A phenylalanine on a helix of the target, an archaeal DUF371 domain-containing protein, lay at the centre of the site examined here, near hydrophobic strand residues and a loop bearing proline and asparagine. The binder was a 122-residue nanobody. All structures and binding effects described here were computed, and none was measured.

Target sequence: MAVDIVTARGHPNIKATHKSTLEITTEGHLTPKGDCIIAVNADKALADLHPALKEYIRRGYPLAIAIMVKDDPNSIDVFFAKGHRSLQLSDKKSIVVRKSNYINARTLAIKATKAAKDIDRELVEKMKDPSTVVKIIIASAPTRLETIQILFEHLQKQSL

Starting nanobody: QVQLAESGGGLVQAGGSLRLSCAASGRTLRRVNMGWFRQAPGKERDFVAGINDVPGKIYYADSVKGRFTITRDNYKNTLYLQMDSLKPEDTAVYYCKGLFLDLATLEFTTVWGQGTLVTVSS

Modelled complex:
């Protein structure tokens, strides 16, 4: 099974206005200049992701990514991206998703269908509260349809 | 491609009841979740109640638990909010929201309705 779940929190300076990237960080501080960040104080960075998930991503498989406020299923957004052979998946602070093909040590996935500015604004408003807990579900499989199936299975588990 | 339309708002005395409806129209999509939000004058939009499509878990804001009931009719593609024991602080514009998957394009989309006004007089 190629899935992992990252738990993170809100911050008053989250704006999520960046047009081409989206970032989740393990760090707890954020200035208003960090406009790609959607969540802070994450319990995992790229280095901490499940090895099976990293293997699928390095094979260039599609990803489905859900962002869900814990215990509030109507505060959810979902999008797709792709893996790539060149992804190192080794950064110890960040997880970055990109609409472009740009790859560096912080990149989780490329060709994303959403960046920070595309995330549901009601969800982003909840992320401005530091007490908000968010779950980021990252699924990868050989086809996009399979990523959706894995994602829905885990969404059902989160609502139990 | 999906449109949501709320109805059933109006003026009601405190202690009274209303039932809101949210009809989905347009191309049939797989529902991920649907829910109700409200916005009082001068305030931010707040969550009221929501339902996952599968396995059908229901959530309520603390302020409405025991008074409001969310249901849906899958045949009519309609989400309902039964509001009982209404209070003046329930006065707001009520919005329906849904997250849908388009199985033809494999894209997720969020849709909001236009809103329906509920006024609760004391």
């Amino acid at each position: 099974m190629a899935v992992d779940i990252v738990t993170a929190r809100g911050h008053p300076n989250i704006k999520a206005t960046h047009k081409s990237t989206l970032e989740i960080t393990t760090e707890g501080h954020l200035t208003p200049k960090g406009d790609c960040i959607i969540a802070v104080n994450a319990d995992k960075a790229l280095a901490d992701l499940h090895p099976a998930l990293k293997e699928y991503i390095r094979r260039g498989y599609p990803l489905a990514i859900a962002i869900m406020v814990k215990d509030d299923p109507n505060s959810i957004d979902v999008f797709f991206a792709k893996g790539h052979r060149s992804l190192q998946l080794s950064d110890k602070k960040s997880i970055v998703v990109r609409k472009s093909n740009y790859i560096n040590a912080r990149t989780l996935a490329i060709k994303a269908t959403k960046a920070a500015k595309d995330i549901d604004r009601e969800l982003v408003e909840k992320m401005k509260d530091p007490s908000t807990v968010v779950k980021i579900i990252i699924a990868s499989a050989p086809t996009r349809l399979e990523t959706i199936q894995i994602l829905f299975e885990h969404l059902q588990k989160q609502s139990l | 491609q999906v449109q949501l339309a709320e109805s059933g708002g109006g003026l009601v005395q405190a202690g009274g009841s209303l039932r809101l409806s949210c009809a989905a129209s347009g191309r049939t999509l797989r529902r991920v979740n649907m829910g109700w939000f409200r916005q009082a004058p001068g305030k931010e939009r707040d969550f009221v109640a929501g339902i996952n499509d599968v396995p059908g878990k229901i959530y309520y804001a603390d302020s409405v638990k025991g008074r409001f009931t969310i249901t849906r009719d899958n045949y009519k593609n309609t989400l309902y909010l039964q509001m009982d024991s209404l209070k003046p602080e329930d006065t707001a514009v009520y919005y329906c929201k849904g997250l849908f998957l388009d199985l033809a394009t494999l894209e997720f989309t969020t849709v909001w309705g236009q809103g329906t006004l509920v006024t609760v007089s004391s």

Residues were numbered sequentially along each chain, without an antibody numbering scheme. All mutations were in the binder, and each mutant was built on and compared with the baseline, the best design up to that point.

The G50D/L101V mutant's predicted binding fell below the baseline's. Binder Gly50 in CDR2 had grazed target Asn74, and Leu101 in CDR3 had rested against target Ile148 and Phe152. The mutant could not be placed reliably on the target. Crowding by aspartate or the shorter reach of valine may have been responsible.

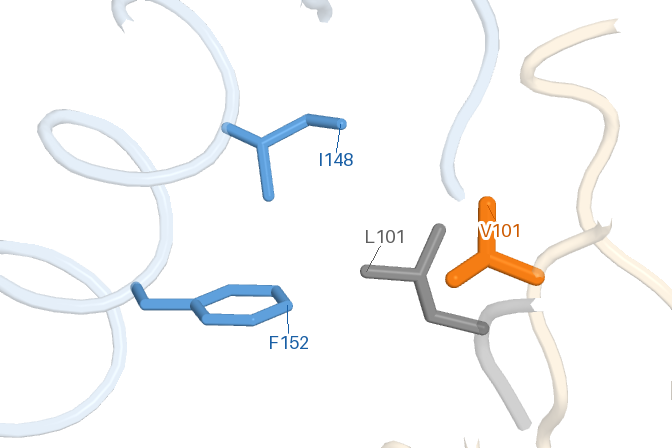
L101V near target Ile148 and Phe152, with the old side chain in gray, the new one in orange and target residues in blue. In every panel, a dashed line is a polar contact in that particular model; the text counts only contacts that most of the models share.

The F108L mutant looked like a step backward in the predictions. Binder Phe108 in CDR3 had nestled among target Val78, Phe80 and Phe152, whereas leucine gave no dependable binding geometry. Hydrophobicity alone was apparently insufficient, suggesting that this patch suited a flat aromatic ring.

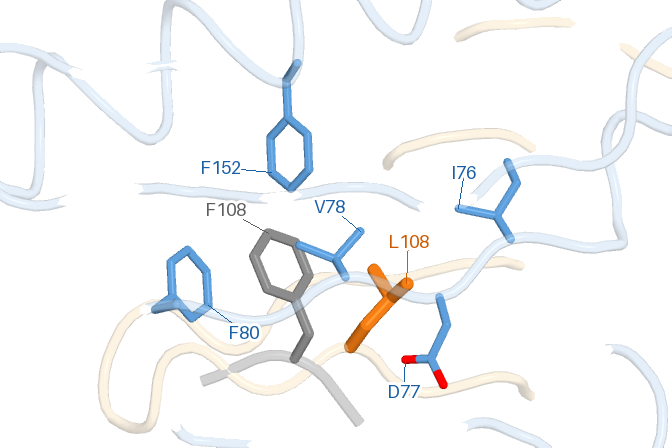
F108L beside target Val78, Phe80 and Phe152.

When V54T was introduced, predicted binding was essentially unchanged. Binder Val54 in CDR2 had leaned against target Gln156, and the similarly sized threonine hydrogen-bonded to it through its own backbone. Small gains at the target loop may have offset the loss of contact between binder Phe108 and target Phe152. The mutation was not retained.

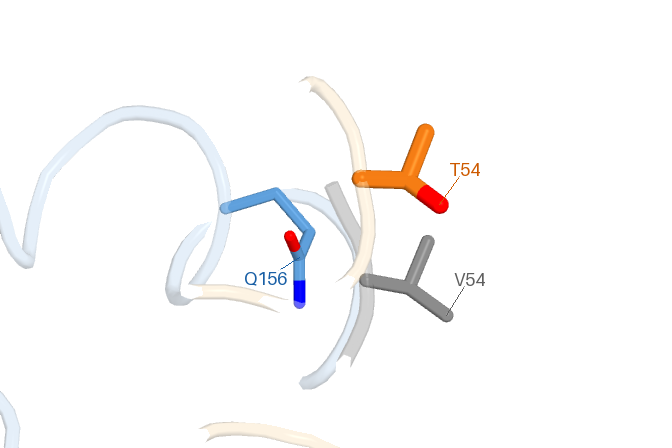
V54T beside target Gln156.

Assessed next, K57Q/K97L underperformed the baseline in the modelling. Binder Lys57 in CDR2 had hydrogen-bonded to the backbone of target Leu160. Lys97 in CDR3 had bonded to the backbone of target Asn74 and formed a salt bridge with target Asp120. The mutant's placement was uncertain. Leucine could supply neither Lys97 interaction, although K57Q may also have contributed.

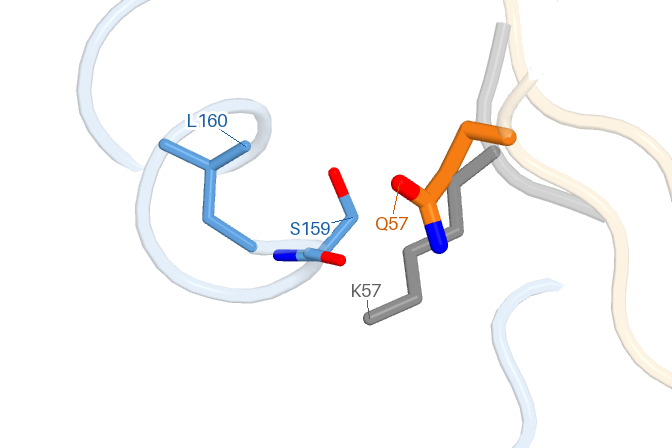
K57Q near target Ser159 and Leu160, overlaid on the baseline pose.

Computed binding of the G50E/K97N mutant trailed the baseline, and no reliable complex emerged. Asparagine lacked the charge and reach that had linked binder Lys97 to target Asp120, while glutamate added bulk and charge near target Asn74. Either could have accounted for the decline.

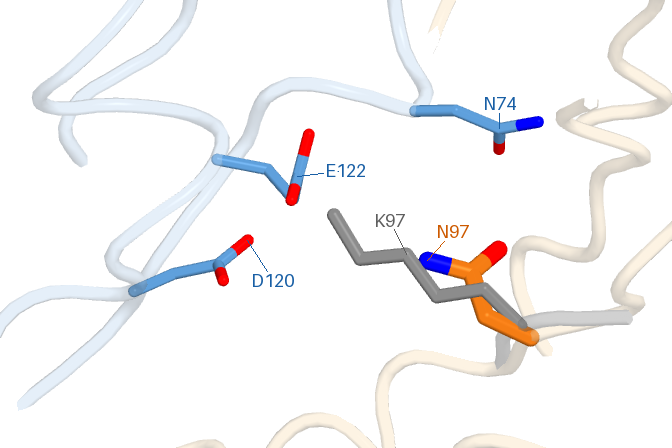
K97N near target Asn74, Asp120 and Glu122, overlaid on the baseline pose.

The R30P/F108W mutant appeared to be a setback in the calculations. Binder Arg30 in CDR1 and Phe108 had both contacted target Phe152, and the mutant's contacts could not be established. Proline may have distorted CDR1, or tryptophan may have been too large for the space phenylalanine filled.

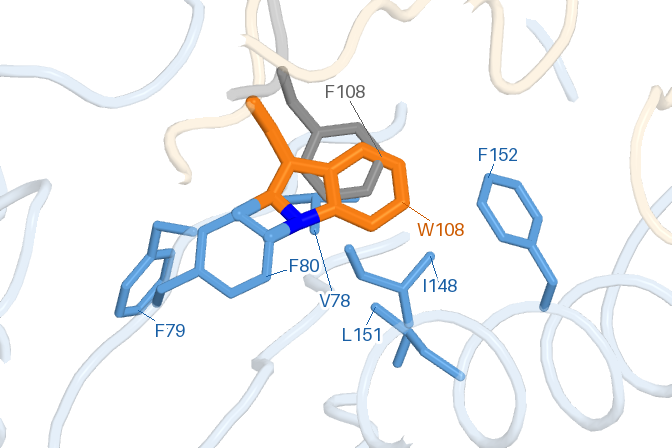
F108W among target Val78, Phe80, Ile148 and Phe152.

With N33S/N52H, the modelled complex was about as tight as before. Binder Asn33 in CDR1 had hydrogen-bonded to the backbone of target Pro73, and Asn52 in CDR2 had lain against that proline. Both replacements only brushed this region. New contacts from binder Val54 to target Phe152 and from Lys97 to target Glu122 possibly compensated. The baseline was kept.

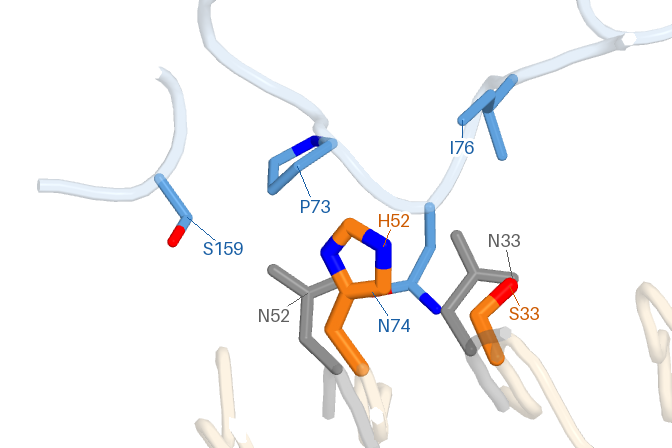
N33S and N52H near target Pro73, Asn74 and Ile76.

On assessment, G35R fell short of the baseline's predicted binding. Binder Gly35 in CDR1 had made marginal contact with target Asn74, and the arginine mutant had no well-defined position on the target. There was probably too little room beside the loop for so long a side chain.

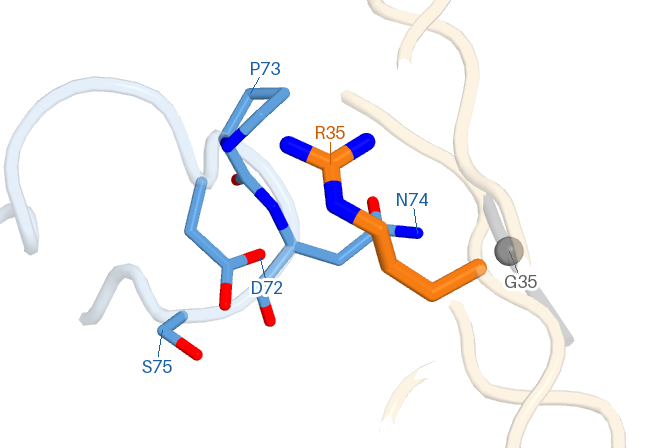
G35R near target Asp72, Pro73, Asn74 and Ser75, overlaid on the baseline pose.

The V54M mutant's expected binding was poorer than the baseline's. No trustworthy arrangement replaced the contact between binder Val54 and target Gln156. Because threonine had been tolerated, the position seemed to prefer a compact, branched side chain to a long, flexible one.

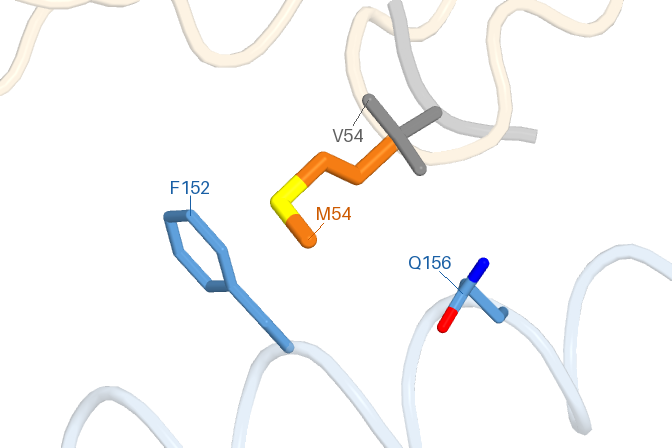
V54M near target Phe152 and Gln156.

The R30Y/M34Q mutant looked like a large improvement in the predictions. Binder Tyr30 kept arginine's contact with target Phe152 and also reached Ile148, plausibly because a ring suited this nonpolar helix face. In CDR1, Gln34 only skimmed target Asn74, to which the Met34 backbone had hydrogen-bonded. Binder Val32, Val54 and Pro55 gained contacts with target Ile76, Phe152 and Ser159, respectively, while Leu106 left target Ile148. Neither mutation was tested alone, and both entered the baseline.

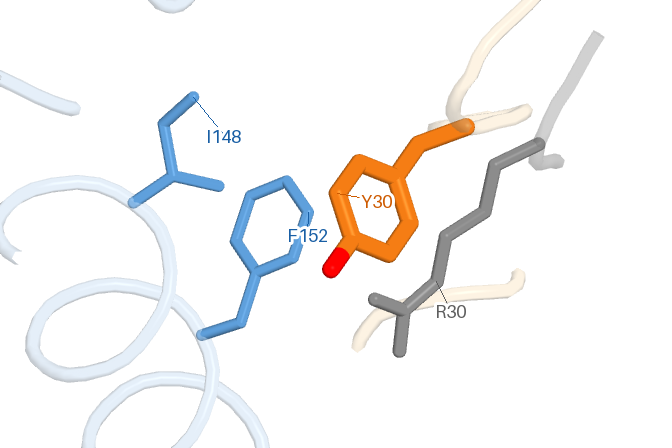
R30Y beside target Ile148 and Phe152.

When L101Y was added, the predicted complex was tighter. In the updated baseline, binder Leu101 lay against target Phe80. Tyrosine preserved that contact and extended to target Ile148, so its larger ring probably bridged strand and helix more fully. The mutation was carried forward.

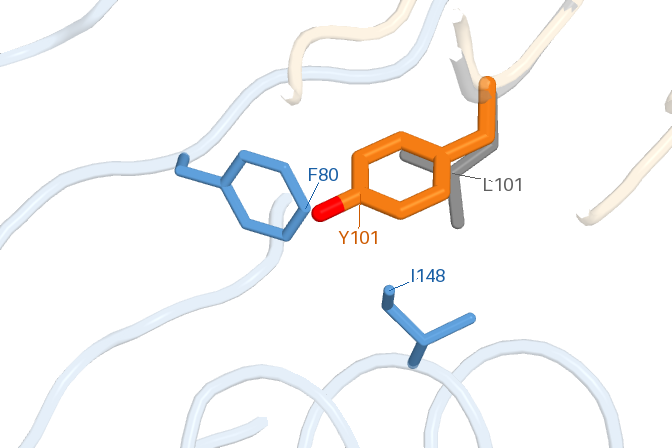
L101Y beside target Phe80 and Ile148.

Evaluated next, V54I/F108I performed far below the baseline in the modelling. Binder Val54 had by then contacted target Phe152, Leu155 and Gln156. Phe108 had touched target Val78, Phe80, Ile148 and Phe152, with its backbone bonded to target Lys114. The mutant could not be docked convincingly. Both mutations echoed earlier unfavorable ones, enlarging residue 54 and removing the ring at 108.

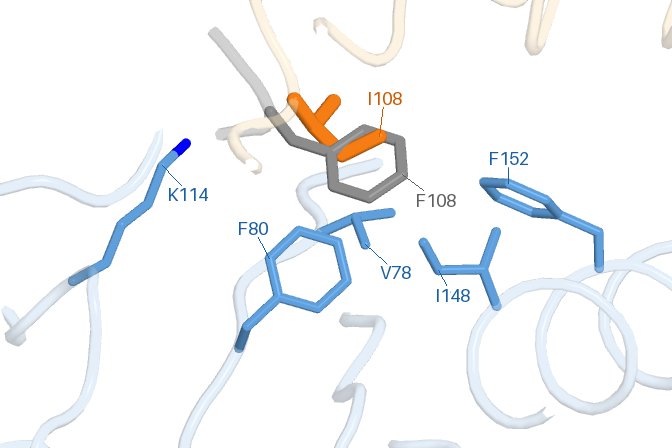
F108I among target Val78, Phe80, Lys114, Ile148 and Phe152.

The N33T mutant's predicted binding paralleled the baseline's. Binder Thr33 gave up asparagine's hydrogen bond to the backbone of target Pro73, bonding instead to target Asn74 and resting against Ile76. The exchange appeared roughly even, and the baseline stood.

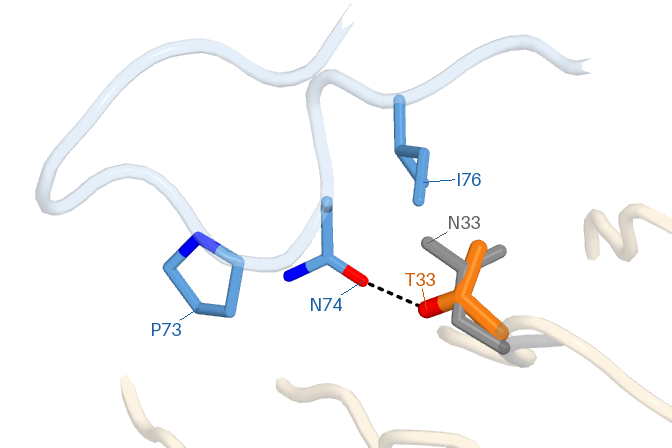
N33T beside target Pro73, Asn74 and Ile76.

The N33T/G56D mutant looked like an improvement in the calculations. Binder Thr33 again engaged target Asn74 and Ile76. In CDR2, where Gly56 had made no consistent contact, the Asp56 backbone hydrogen-bonded to target Gln156. Since N33T alone had been neutral, G56D was the likely source of the gain, at least alongside Thr33, perhaps because it steadied the loop. Both mutations were retained.

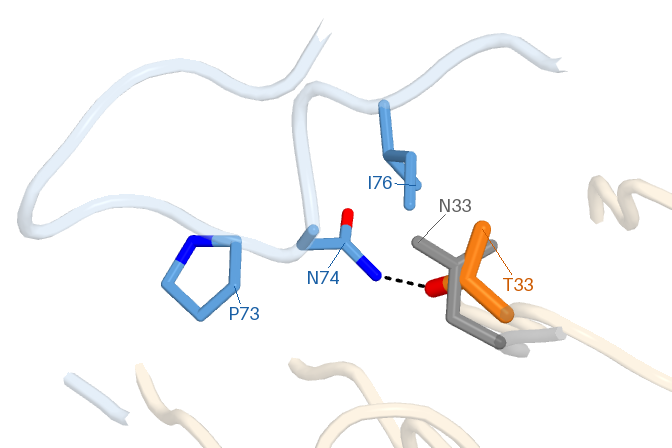
N33T, from the N33T/G56D mutant, beside target Pro73, Asn74 and Ile76.

When Y30F/L99F was introduced, the modelled complex was much weaker. Binder Phe30 kept tyrosine's contacts and added target Leu145. In CDR3, Phe99 kept leucine's contacts with target Ile76 and Asp77 and added Val78. However, binder Thr33 lost target Ile76, and framework Phe37 lost target Glu122. The bulkier residue 99 may have displaced its neighbors, but the contacts did not fully explain so large a drop.

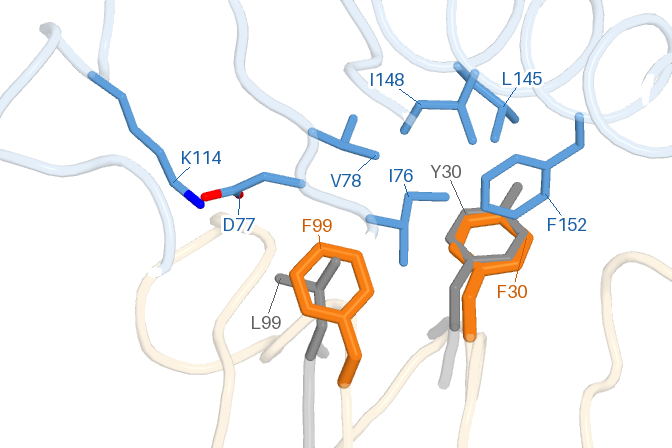
L99F and Y30F near target Ile76, Asp77, Val78, Leu145, Ile148 and Phe152.

On evaluation, D56E/L99G greatly underperformed the baseline in predicted binding, and its position on the target was unresolved. Glycine removed the binder side chain that had covered target Ile76 and Asp77 and may have loosened CDR3. Glutamate could also have disturbed the binder backbone bond to target Gln156.

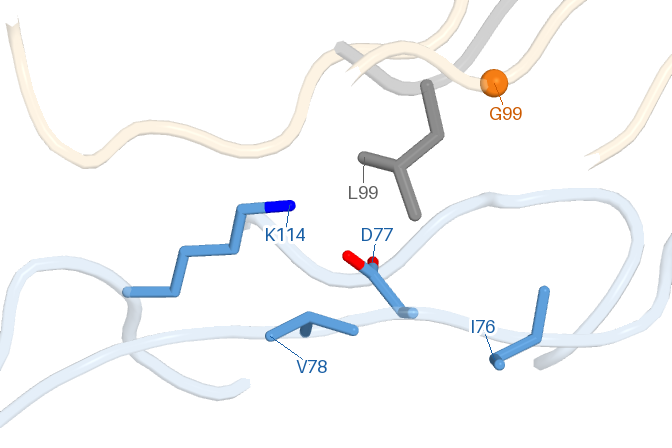
L99G near target Ile76, Asp77, Val78 and Lys114.

Computed binding of the K97Y mutant lay far below the baseline's. Binder Tyr97 rested against target Asn74, but the salt bridge to target Asp120 was gone, as was the hydrogen bond from binder Asn52 to the backbone of target Pro73. This single mutation supported the inference that the earlier leucine and asparagine mutants had also suffered from losing the positive charge.

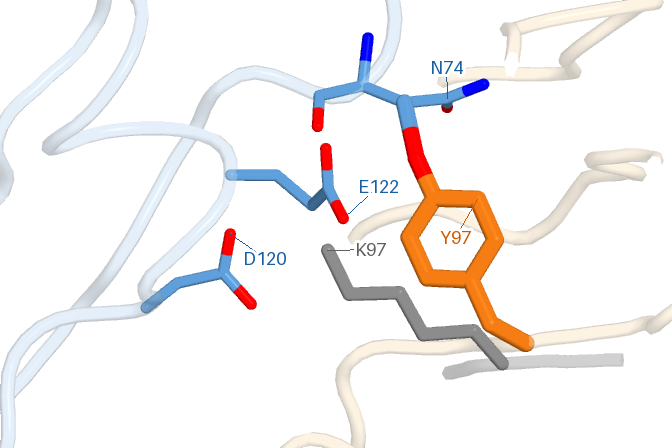
K97Y near target Asn74, Asp120 and Glu122.

The best design carried R30Y, N33T, M34Q, G56D and L101Y. Its interface was modelled with confidence, and it was predicted to bind far better than the starting nanobody.

Final nanobody: QVQLAESGGGLVQAGGSLRLSCAASGRTLYRVTQGWFRQAPGKERDFVAGINDVPDKIYYADSVKGRFTITRDNYKNTLYLQMDSLKPEDTAVYYCKGLFYDLATLEFTTVWGQGTLVTVSS

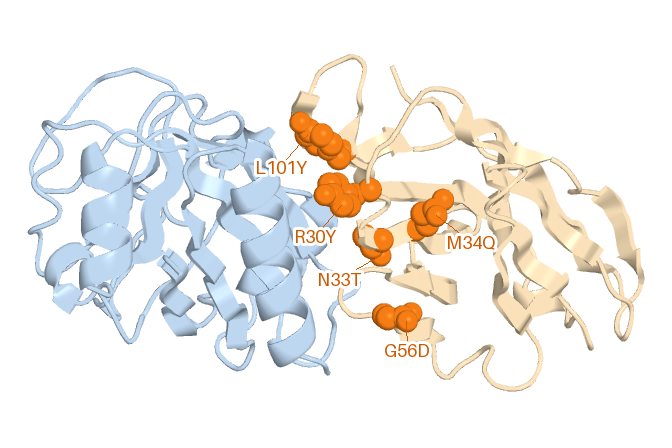
The final complex, with the target in pale blue, the binder in pale orange and side chains that differ from the start as orange spheres.

Overall, the predictions favored aromatic coverage of target Val78, Phe80, Ile148 and Phe152, supplied by binder Phe108, Tyr101 and Tyr30, the last gained together with Gln34. They also favored a positively charged lysine at binder position 97 opposite target Asp120, and leucine at 99 over target Ile76 and Asp77. Near target Gln156, the preferred binder residues were a compact valine or threonine at 54 and aspartate at 56. Binder position 33 tolerated several small polar residues.

The predictions argued against replacing binder Phe108 or Lys97, enlarging Val54, or putting arginine at 35 beside target Asn74. Acidic residues at binder position 50, and phenylalanine or glycine at 99, were also disfavored, although these were tested only alongside other mutations.